# Substitutions in a nanobody against an ArsR/SmtB transcription factor

The target is an ArsR/SmtB family transcription factor from the Terrabacteria group.

Target sequence: MVTDDVFAVIAEATRRDILVSLRKGDKAVGELVQELEASQPTISKHLKVLPEADLVSMRAQGQKRYYTLNPKPLAGVASWLETFDVAS

Starting nanobody, numbered sequentially rather than by an antibody scheme: EVQLVESGGGLVQPGGSLRLSCTASGMTSGIIAMGWYRQAPGNQRELAATIFFGGRTNYADSVKGRFTISRDKNTVYLQMNSLKPEDTAVYYCHLRLDLGIYDYPDYWGQGTQVTVSS

Predicted complex (target, then binder):
Amino acid sequence: MVTDDVFAVIAEATRRDILVSLRKGDKAVGELVQELEASQPTISKHLKVLPEADLVSMRAQGQKRYYTLNPKPLAGVASWLETFDVAS
Amino acid sequence: EVQLVESGGGLVQPGGSLRLSCTASGMTSGIIAMGWYRQAPGNQRELAATIFFGGRTNYADSVKGRFTISRDKNTVYLQMNSLKPEDTAVYYCHLRLDLGIYDYPDYWGQGTQVTVSS
């Protein structure tokens, strides 16, 4: 399944954990694996999905790939949540 | 500074239930995970349950199906059902924080005694 829908992409808990981990700066796969206590194949799988909703960008630096949070698509989710007045 | 306030321990009979809570305060936005580790006398501290702030949970095999971890903002709860004598331990609230620039400290609460005995 290929999707650009932010809601579909963030429905999966591991992808949400990755986004939370990237709040404080870019990270390589190994840092995410260690921080989230998850397997590398699992983390790598989700890192291929997150760019499809423009939630994460990747850059190569030498032999490593670094991933950076793009929070812009989350604005639509935040606006949708505000409709319900759940944040007070 | 980071503070962890724990509550909910006590003495309970086998088969009973307890609910632990832990509230984190004094930190900025950077929490990755919270949970509980436990330590029985003479043993090493071991994981009981963790919740990652994206929603993923992780449980020790010995508590799966009996313990449920949940979160409301910076407070986490551990519902402990069907308690057994081997669950007797001091339960320590745990917090993993990301301060950036490879600074990922762990913080621990003071510990809450859980005793399961007839």
């Amino acid at each position: 399944m290929v999707t650009d829908d932010v809601f579909a992409v963030i429905a999966e808990a591991t992808r949400r954990d990755i986004l939370v981990s990237l709040r404080k700066g870019d990270k390589a796969v190994g840092e995410l694996v260690q921080e989230l206590e998850a397997s590398q194949p699992t983390i790598s799988k989700h890192l291929k999905v997150l760019p499809e909703a423009d939630l994460v960008s990747m850059r190569a630096q030498g032999q490593k790939r670094y991933y950076t949070l793009n929070p812009k698509p989350l604005a639509g989710v935040a606006s949708w949540l505000e409709t319900f007045d759940v944040a007070s | 500074e980071v503070q962890l306030v724990e509550s909910g321990g006590g003495l309970v009979q086998p088969g009973g239930s307890l609910r632990l809570s832990c509230t984190a305060s004094g930190m900025t936005s950077g929490i990755i995970a919270m949970g509980w580790y436990r330590q029985a006398p003479g043993n090493q501290r071991e994981l009981a349950a963790t919740i990652f702030f994206g929603g993923r949970t992780n449980y020790a095999d010995s508590v799966k199906g009996r313990f449920t971890i949940s979160r409301d903002k910076n407070t986490v709860y551990l519902q402990m059902n069907s308690l057994k004598p081997e669950d007797t331990a001091v339960y320590y609230c745990h917090l993993r924080l990301d301060l950036g620039i490879y600074d990922y400290p762990d913080y621990w609460g003071q510990g809450t005694q859980v005793t399961v005995s007839s």

All structures and effects described here are computed, not measured by experiment.

## The CDR3 and CDR1 loops

Trial 1: What does Y102H, in CDR3 of the starting binder, do?

Result: Predicted binding is improved. Y102 only grazes target E31, whereas the smaller histidine hydrogen-bonds to it, perhaps because its polar ring is better placed to meet the carboxylate. Binder S29 also gains a hydrogen bond to target K24. This design becomes the baseline, the best so far, on which the next trial builds.

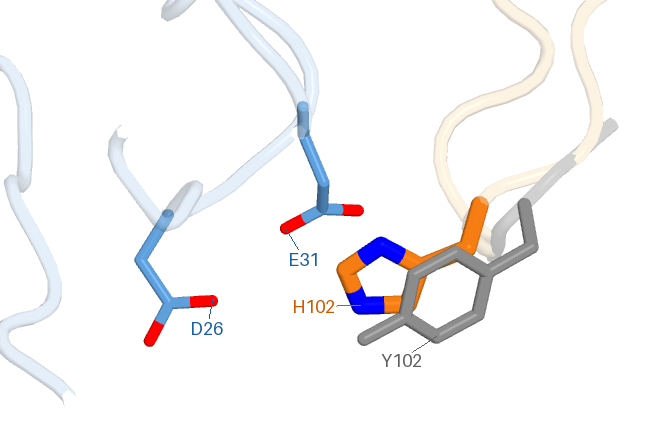
Y102H near target D26 and E31, with the old side chain gray, the new one orange and target residues blue. Dashes in these pictures mark polar contacts in a single prediction; some don't hold up in repeat predictions, and the text doesn't count them.

Trial 2: What follows from R96N and D98R in CDR3?

Result: Predicted binding is greatly reduced, so the baseline stays. Binder R96 and D98 normally form salt bridges with target E37 and K27, respectively. The variant cannot be placed reliably, plausibly because both charge pairs are broken.

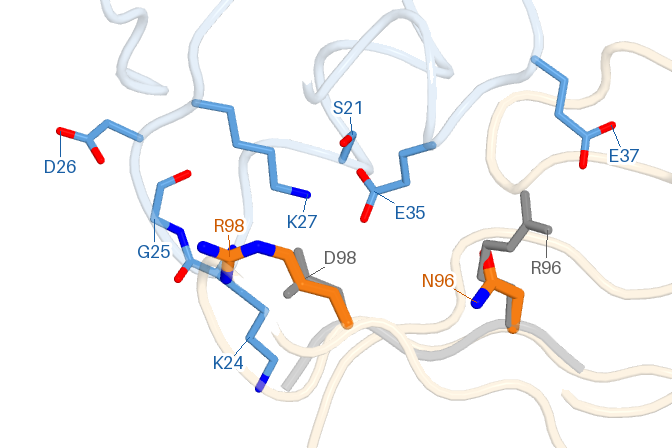
R96N and D98R overlaid on the baseline pose, with target S21, K24, G25, D26, K27, E35 and E37.

Trial 3: How do S29D in CDR1 and I101S in CDR3 fare?

Result: They improve predicted binding, and both join the baseline. Position 29 trades its hydrogen bond to target K24 for a salt bridge, while position 101 has no lasting contact before or after. The new charge pair is a plausible cause, but neither substitution is tested alone.

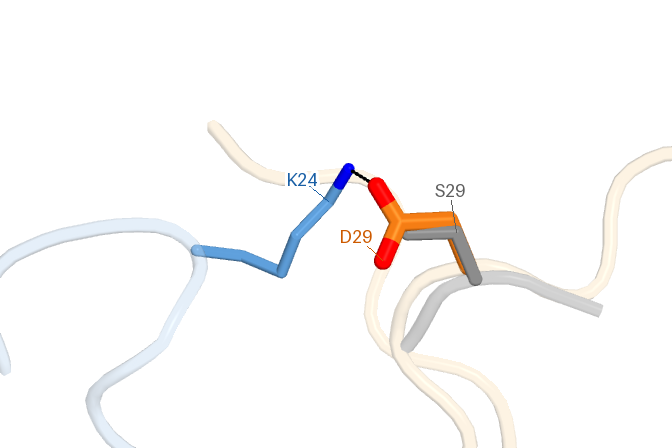
S29D beside target K24.

Trial 4: What is the effect of P105V in CDR3?

Result: Predicted binding is improved, and V105 is kept. Neither residue has a steady contact with the target, so replacing the rigid proline may let the loop settle differently. Binder R96 gains a hydrogen bond to target Q34's backbone and packing against E35. Binder H102 now rests against target D26, while binder Y104 loses its hydrogen bond to target E31.

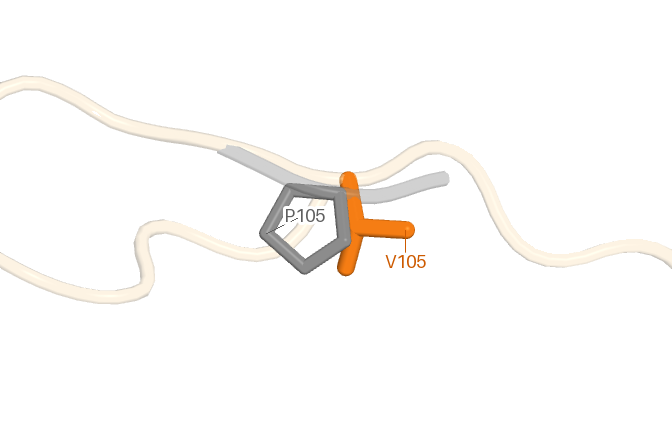
P105V, with no target residue near enough to draw.

Trial 5: What happens with R96E and D98F in CDR3?

Result: Predicted binding is sharply reduced, and the pair is dropped. No dependable complex emerges. Glutamate would put a negative charge near target E37, and phenylalanine cannot form a salt bridge with target K27; either could contribute.

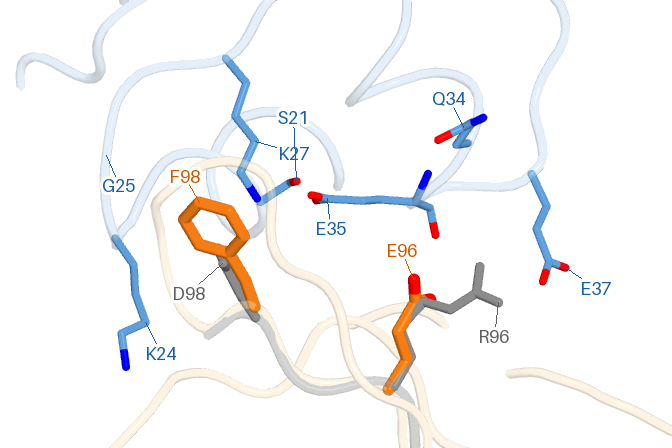
R96E and D98F overlaid on the baseline pose, with target S21, K24, G25, K27, Q34, E35 and E37.

## Contacts across the three loops

Trial 6: What do G55E in CDR2 and G100H in CDR3 do?

Result: They greatly reduce predicted binding, and neither is kept. Position 55 loses its backbone hydrogen bond to target D17 and brings a possibly repulsive charge near it. H100, like the glycine, only brushes target K24. New packing of binder F53 on target V20 and binder R56 on target T14 does not compensate.

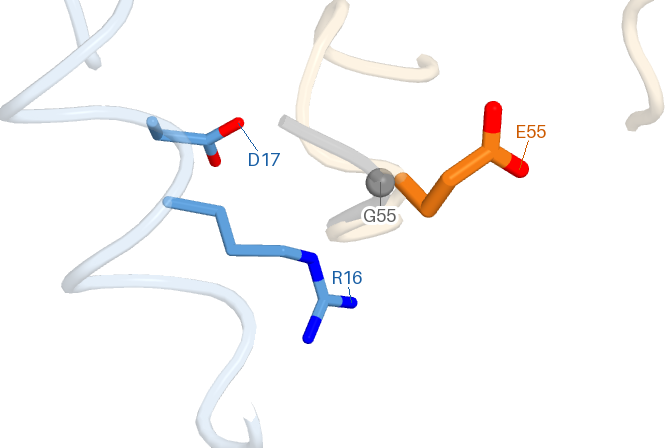
G55E near target R16 and D17.

Trial 7: What if H102Y and V105P restore two starting residues in CDR3?

Result: Predicted binding is much reduced, so H102 and V105 stay. The histidine lies against target D26, E31 and Y66 and hydrogen-bonds to E31, whereas the variant has no reliable placement. This agrees with trials 1 and 4, though the two reversals cannot be weighed separately.

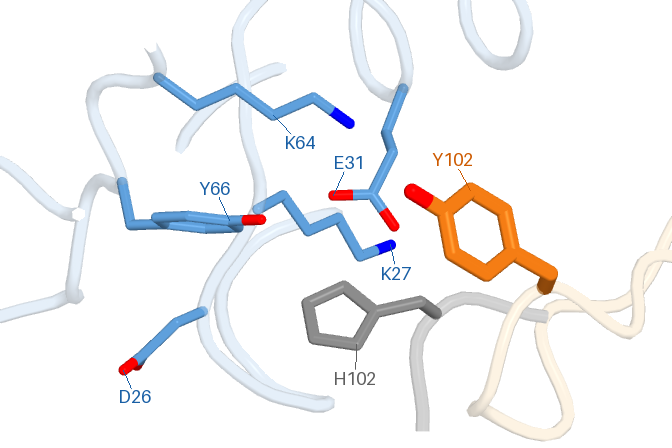
H102Y with target D26, K27, E31, K64 and Y66.

Trial 8: How does the binder respond to G30S in CDR1 and G100V in CDR3?

Result: A large reduction in predicted binding leaves the baseline in place. G30 skims target R23 and K24, while S30 hydrogen-bonds to R23; position 100 still hardly meets K24. However, binder D29 loses its salt bridge to target K24, and binder H102 its packing on target Y66. One or both glycines may permit a loop shape that supports those contacts.

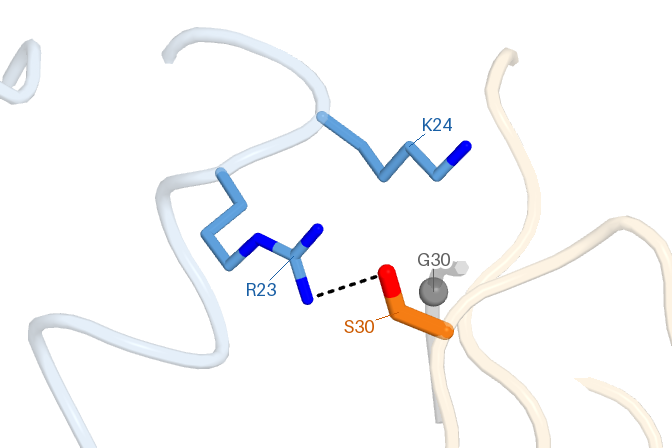
G30S beside target R23 and K24.

Trial 9: What comes of G30L in CDR1 with F52Y in CDR2?

Result: Predicted binding is greatly reduced, and both are discarded. L30 packs against target R23 and K24, which glycine scarcely reaches. F52 lies against target D17, L36 and E37; tyrosine keeps the packing on D17 and L36 and hydrogen-bonds to E37 and the L36 backbone. These added contacts do not explain the loss.

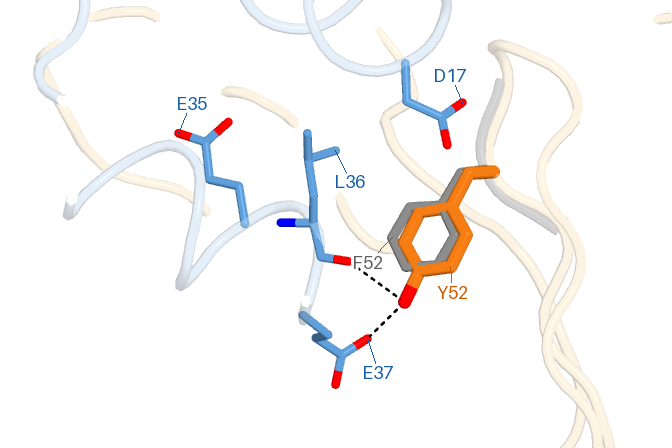
F52Y with target D17, E35, L36 and E37.

Trial 10: And if F52Y is paired with H102Y in CDR3?

Result: Predicted binding is again greatly reduced, and the baseline holds. The variant's position on the target is uncertain. Both substitutions enlarge rings already in contact, F52 around target L36 and H102 around target E31, so a poorer fit at either site is possible.

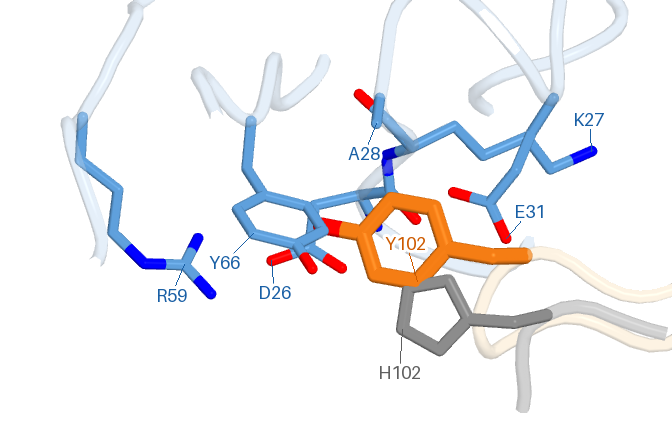
H102Y overlaid on the baseline pose, with target D26, K27, A28, E31, R59 and Y66.

Trial 11: What do D98E and Y104K in CDR3 change?

Result: They strongly reduce predicted binding and are set aside. E98 keeps the salt bridge to target K27, and K104 still lies against target E35. Although binder S101 gains a hydrogen bond to target D26's backbone, binder R96 loses its hydrogen bonds to the target's Q34 and E35 backbone and its packing on E35. That disturbance may account for the reduction.

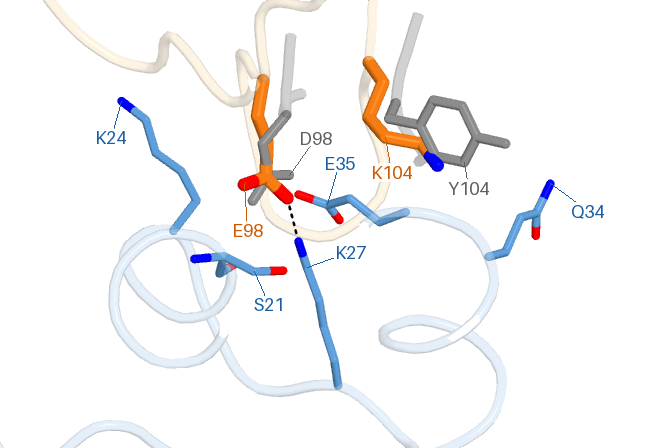
D98E and Y104K with target S21, K24, K27, Q34 and E35.

Trial 12: How does I31L in CDR1 fare?

Result: Predicted binding is much reduced, so I31 remains. Its backbone hydrogen bond to target R23 survives, binder F53 gains packing on target V20, and binder R96 loses packing on target E35. These small shifts do not clearly explain so large an effect.

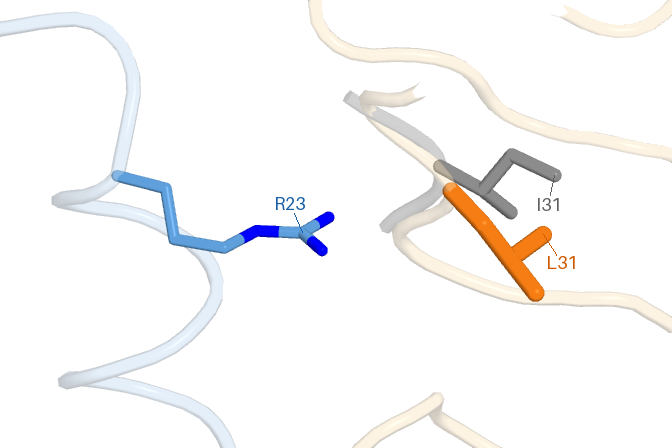
I31L beside target R23.

Trial 13: What does F52A do in CDR2?

Result: It greatly reduces predicted binding and is not kept. No convincing bound arrangement is found. Alanine's methyl group probably cannot replace the broad surface that the ring lays against target D17, L36 and E37.

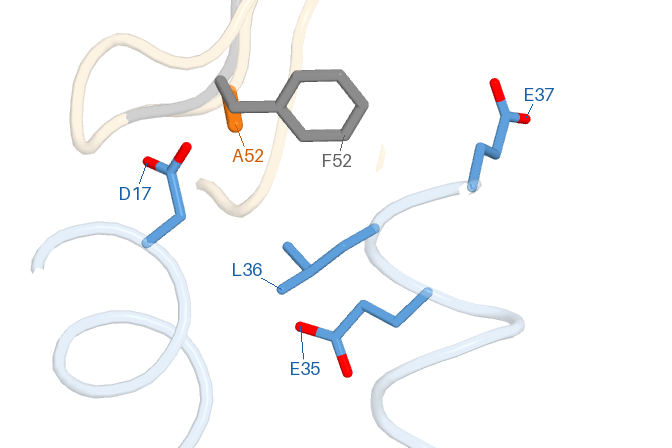
F52A with target D17, E35, L36 and E37.

## The charged residues of CDR3

Trial 14: What is the effect of R96L alone?

Result: Predicted binding is sharply reduced, and R96 stays. The variant cannot be positioned with confidence. Leucine can neither pair with the charge of target E37 nor hydrogen-bond through its side chain to the Q34 and E35 backbone, suggesting that arginine's polar tip matters here.

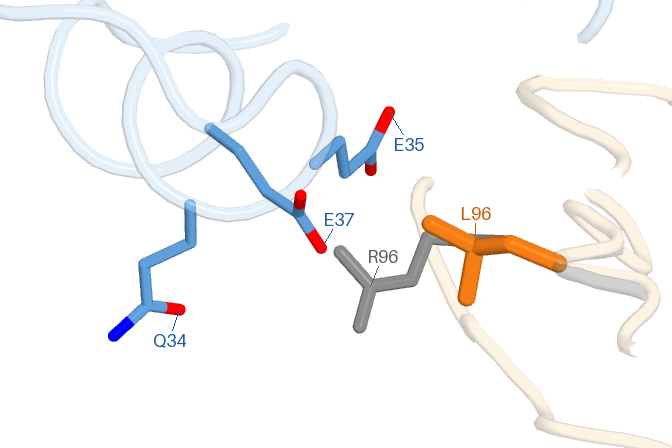
R96L overlaid on the baseline pose, with target Q34, E35 and E37.

Trial 15: What about D98E by itself?

Result: Predicted binding is greatly reduced, leaving the baseline as it is. E98 forms a salt bridge with target R23, giving up the bridge to K27 and packing on K24, which binder S101 now touches. Binder R96 loses packing on target E35, and binder H102 on target D26 and Y66. As R96 also loses contacts in trial 11, the longer side chain may unsettle the loop despite its unchanged charge.

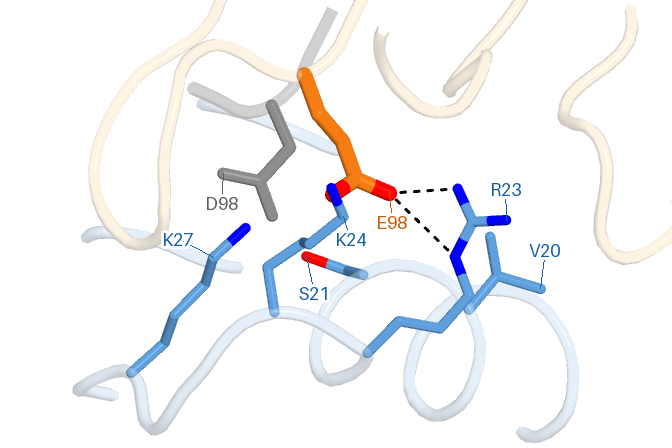
D98E with target V20, S21, R23, K24 and K27.

Trial 16: What follows from D98Y with L99E?

Result: The pair greatly reduces predicted binding and is dropped. Y98 lies against target S21, K24 and E35 and hydrogen-bonds to E35 and the S21 backbone, but lacks the K27 salt bridge. Position 99 loses its faint contact with target K24. Despite new packing by binder F53 and R56, binder G55, R96 and H102 lose contacts, so the cost may be spread across the interface.

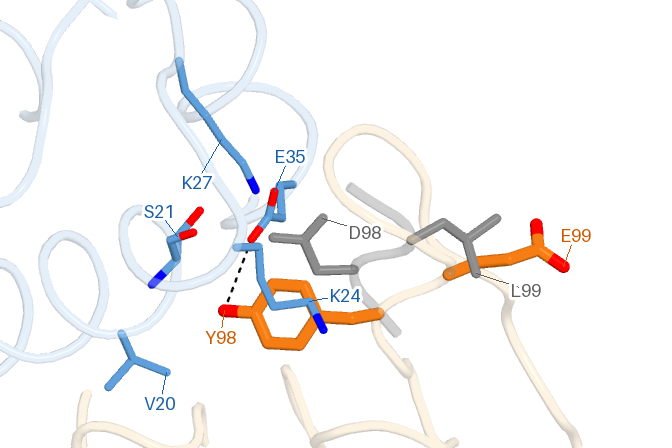
D98Y and L99E with target V20, S21, K24, K27 and E35.

Trial 17: How does D98V compare with the baseline?

Result: Predicted binding is reduced, though less than with D98E, and D98 stays. Valine still rests on target K24 and removes the like charge near E35, but forfeits the K27 salt bridge, while binder H102 loses packing on target D26 and Y66. New contacts may soften the loss, including a salt bridge from binder D29 to target R23 and a backbone hydrogen bond from binder G100 to target K27.

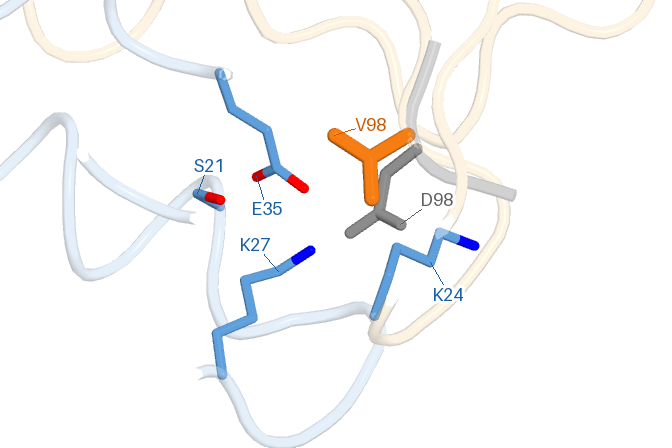
D98V with target S21, K24, K27 and E35.

## The CDR2 and CDR1 loops

Trial 18: What happens with G55S in CDR2?

Result: Predicted binding is essentially unchanged, and the baseline keeps glycine. Serine only grazes target R16 and D17, and the backbone hydrogen bond to D17 disappears. That bond therefore seems dispensable, and its loss alone is unlikely to explain trial 6.

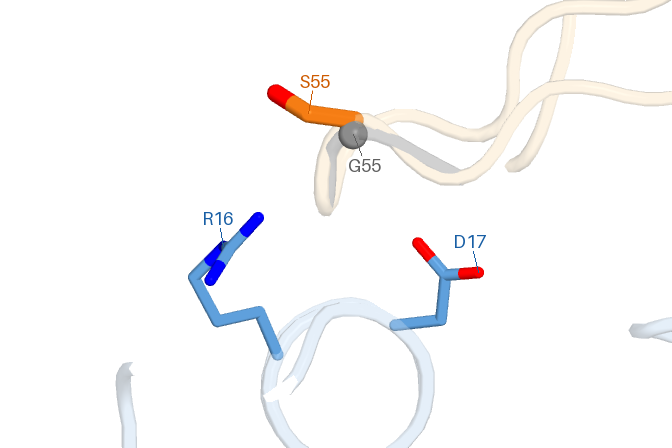
G55S near target R16 and D17.

Trial 19: What do G30Y in CDR1 and R56I in CDR2 do together?

Result: Predicted binding is greatly reduced, and neither is adopted. The variant has no trustworthy placement. Isoleucine cannot reproduce R56's salt bridge to target D17 or its hydrogen bond to the L36 backbone, while tyrosine adds bulk near target R23 and K24. Either could be responsible.

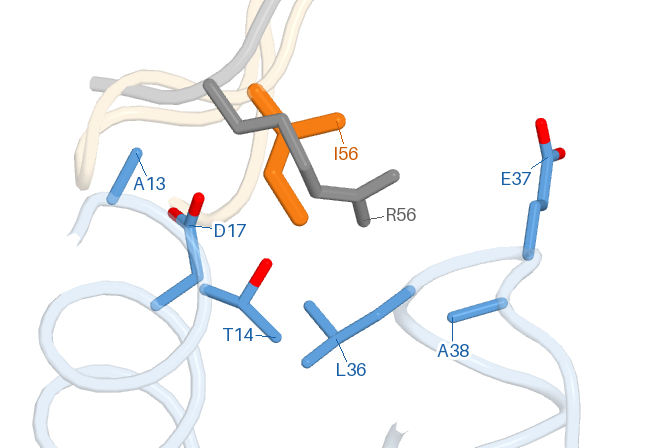
R56I with target A13, T14, D17, L36, E37 and A38.

## The whole interface

The best design comes from trial 4 and carries S29D, I101S, Y102H and P105V: EVQLVESGGGLVQPGGSLRLSCTASGMTDGIIAMGWYRQAPGNQRELAATIFFGGRTNYADSVKGRFTISRDKNTVYLQMNSLKPEDTAVYYCHLRLDLGSHDYVDYWGQGTQVTVSS

Its predicted binding is greatly improved over the start, and its interface is modelled with moderate confidence.

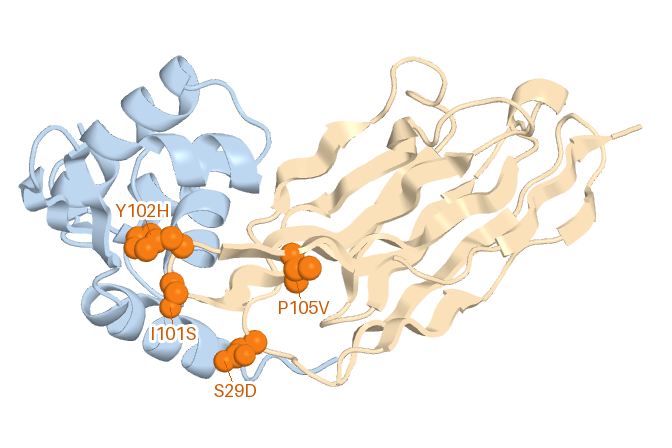
The final complex, with the target pale blue, the binder pale orange and side chains that differ from the start as orange spheres.

What does this target want from a binder? The predictions favor matched charges: aspartates at binder positions 29 and 98 for target K24 and K27, and arginines at 56 and 96 for target D17 and E37. Single substitutions support R96 and D98, while the case for D29 and R56 rests on contacts and paired changes. They also favor phenylalanine at 52 against target D17, L36 and E37, a compact hydrogen-bonding histidine at 102 facing target E31, isoleucine at 31, and valine over proline at 105. Position 55 tolerates serine.

The predictions argue against removing or reversing those charges, cutting F52 down to alanine, or assuming that conservative swaps such as D98E and I31L are harmless. F52Y and replacements of binder G30 or G100 also fare poorly, though only tested in pairs. Here, extra contacts often fail to improve predicted binding, especially when those of binder R96 or H102 are disturbed.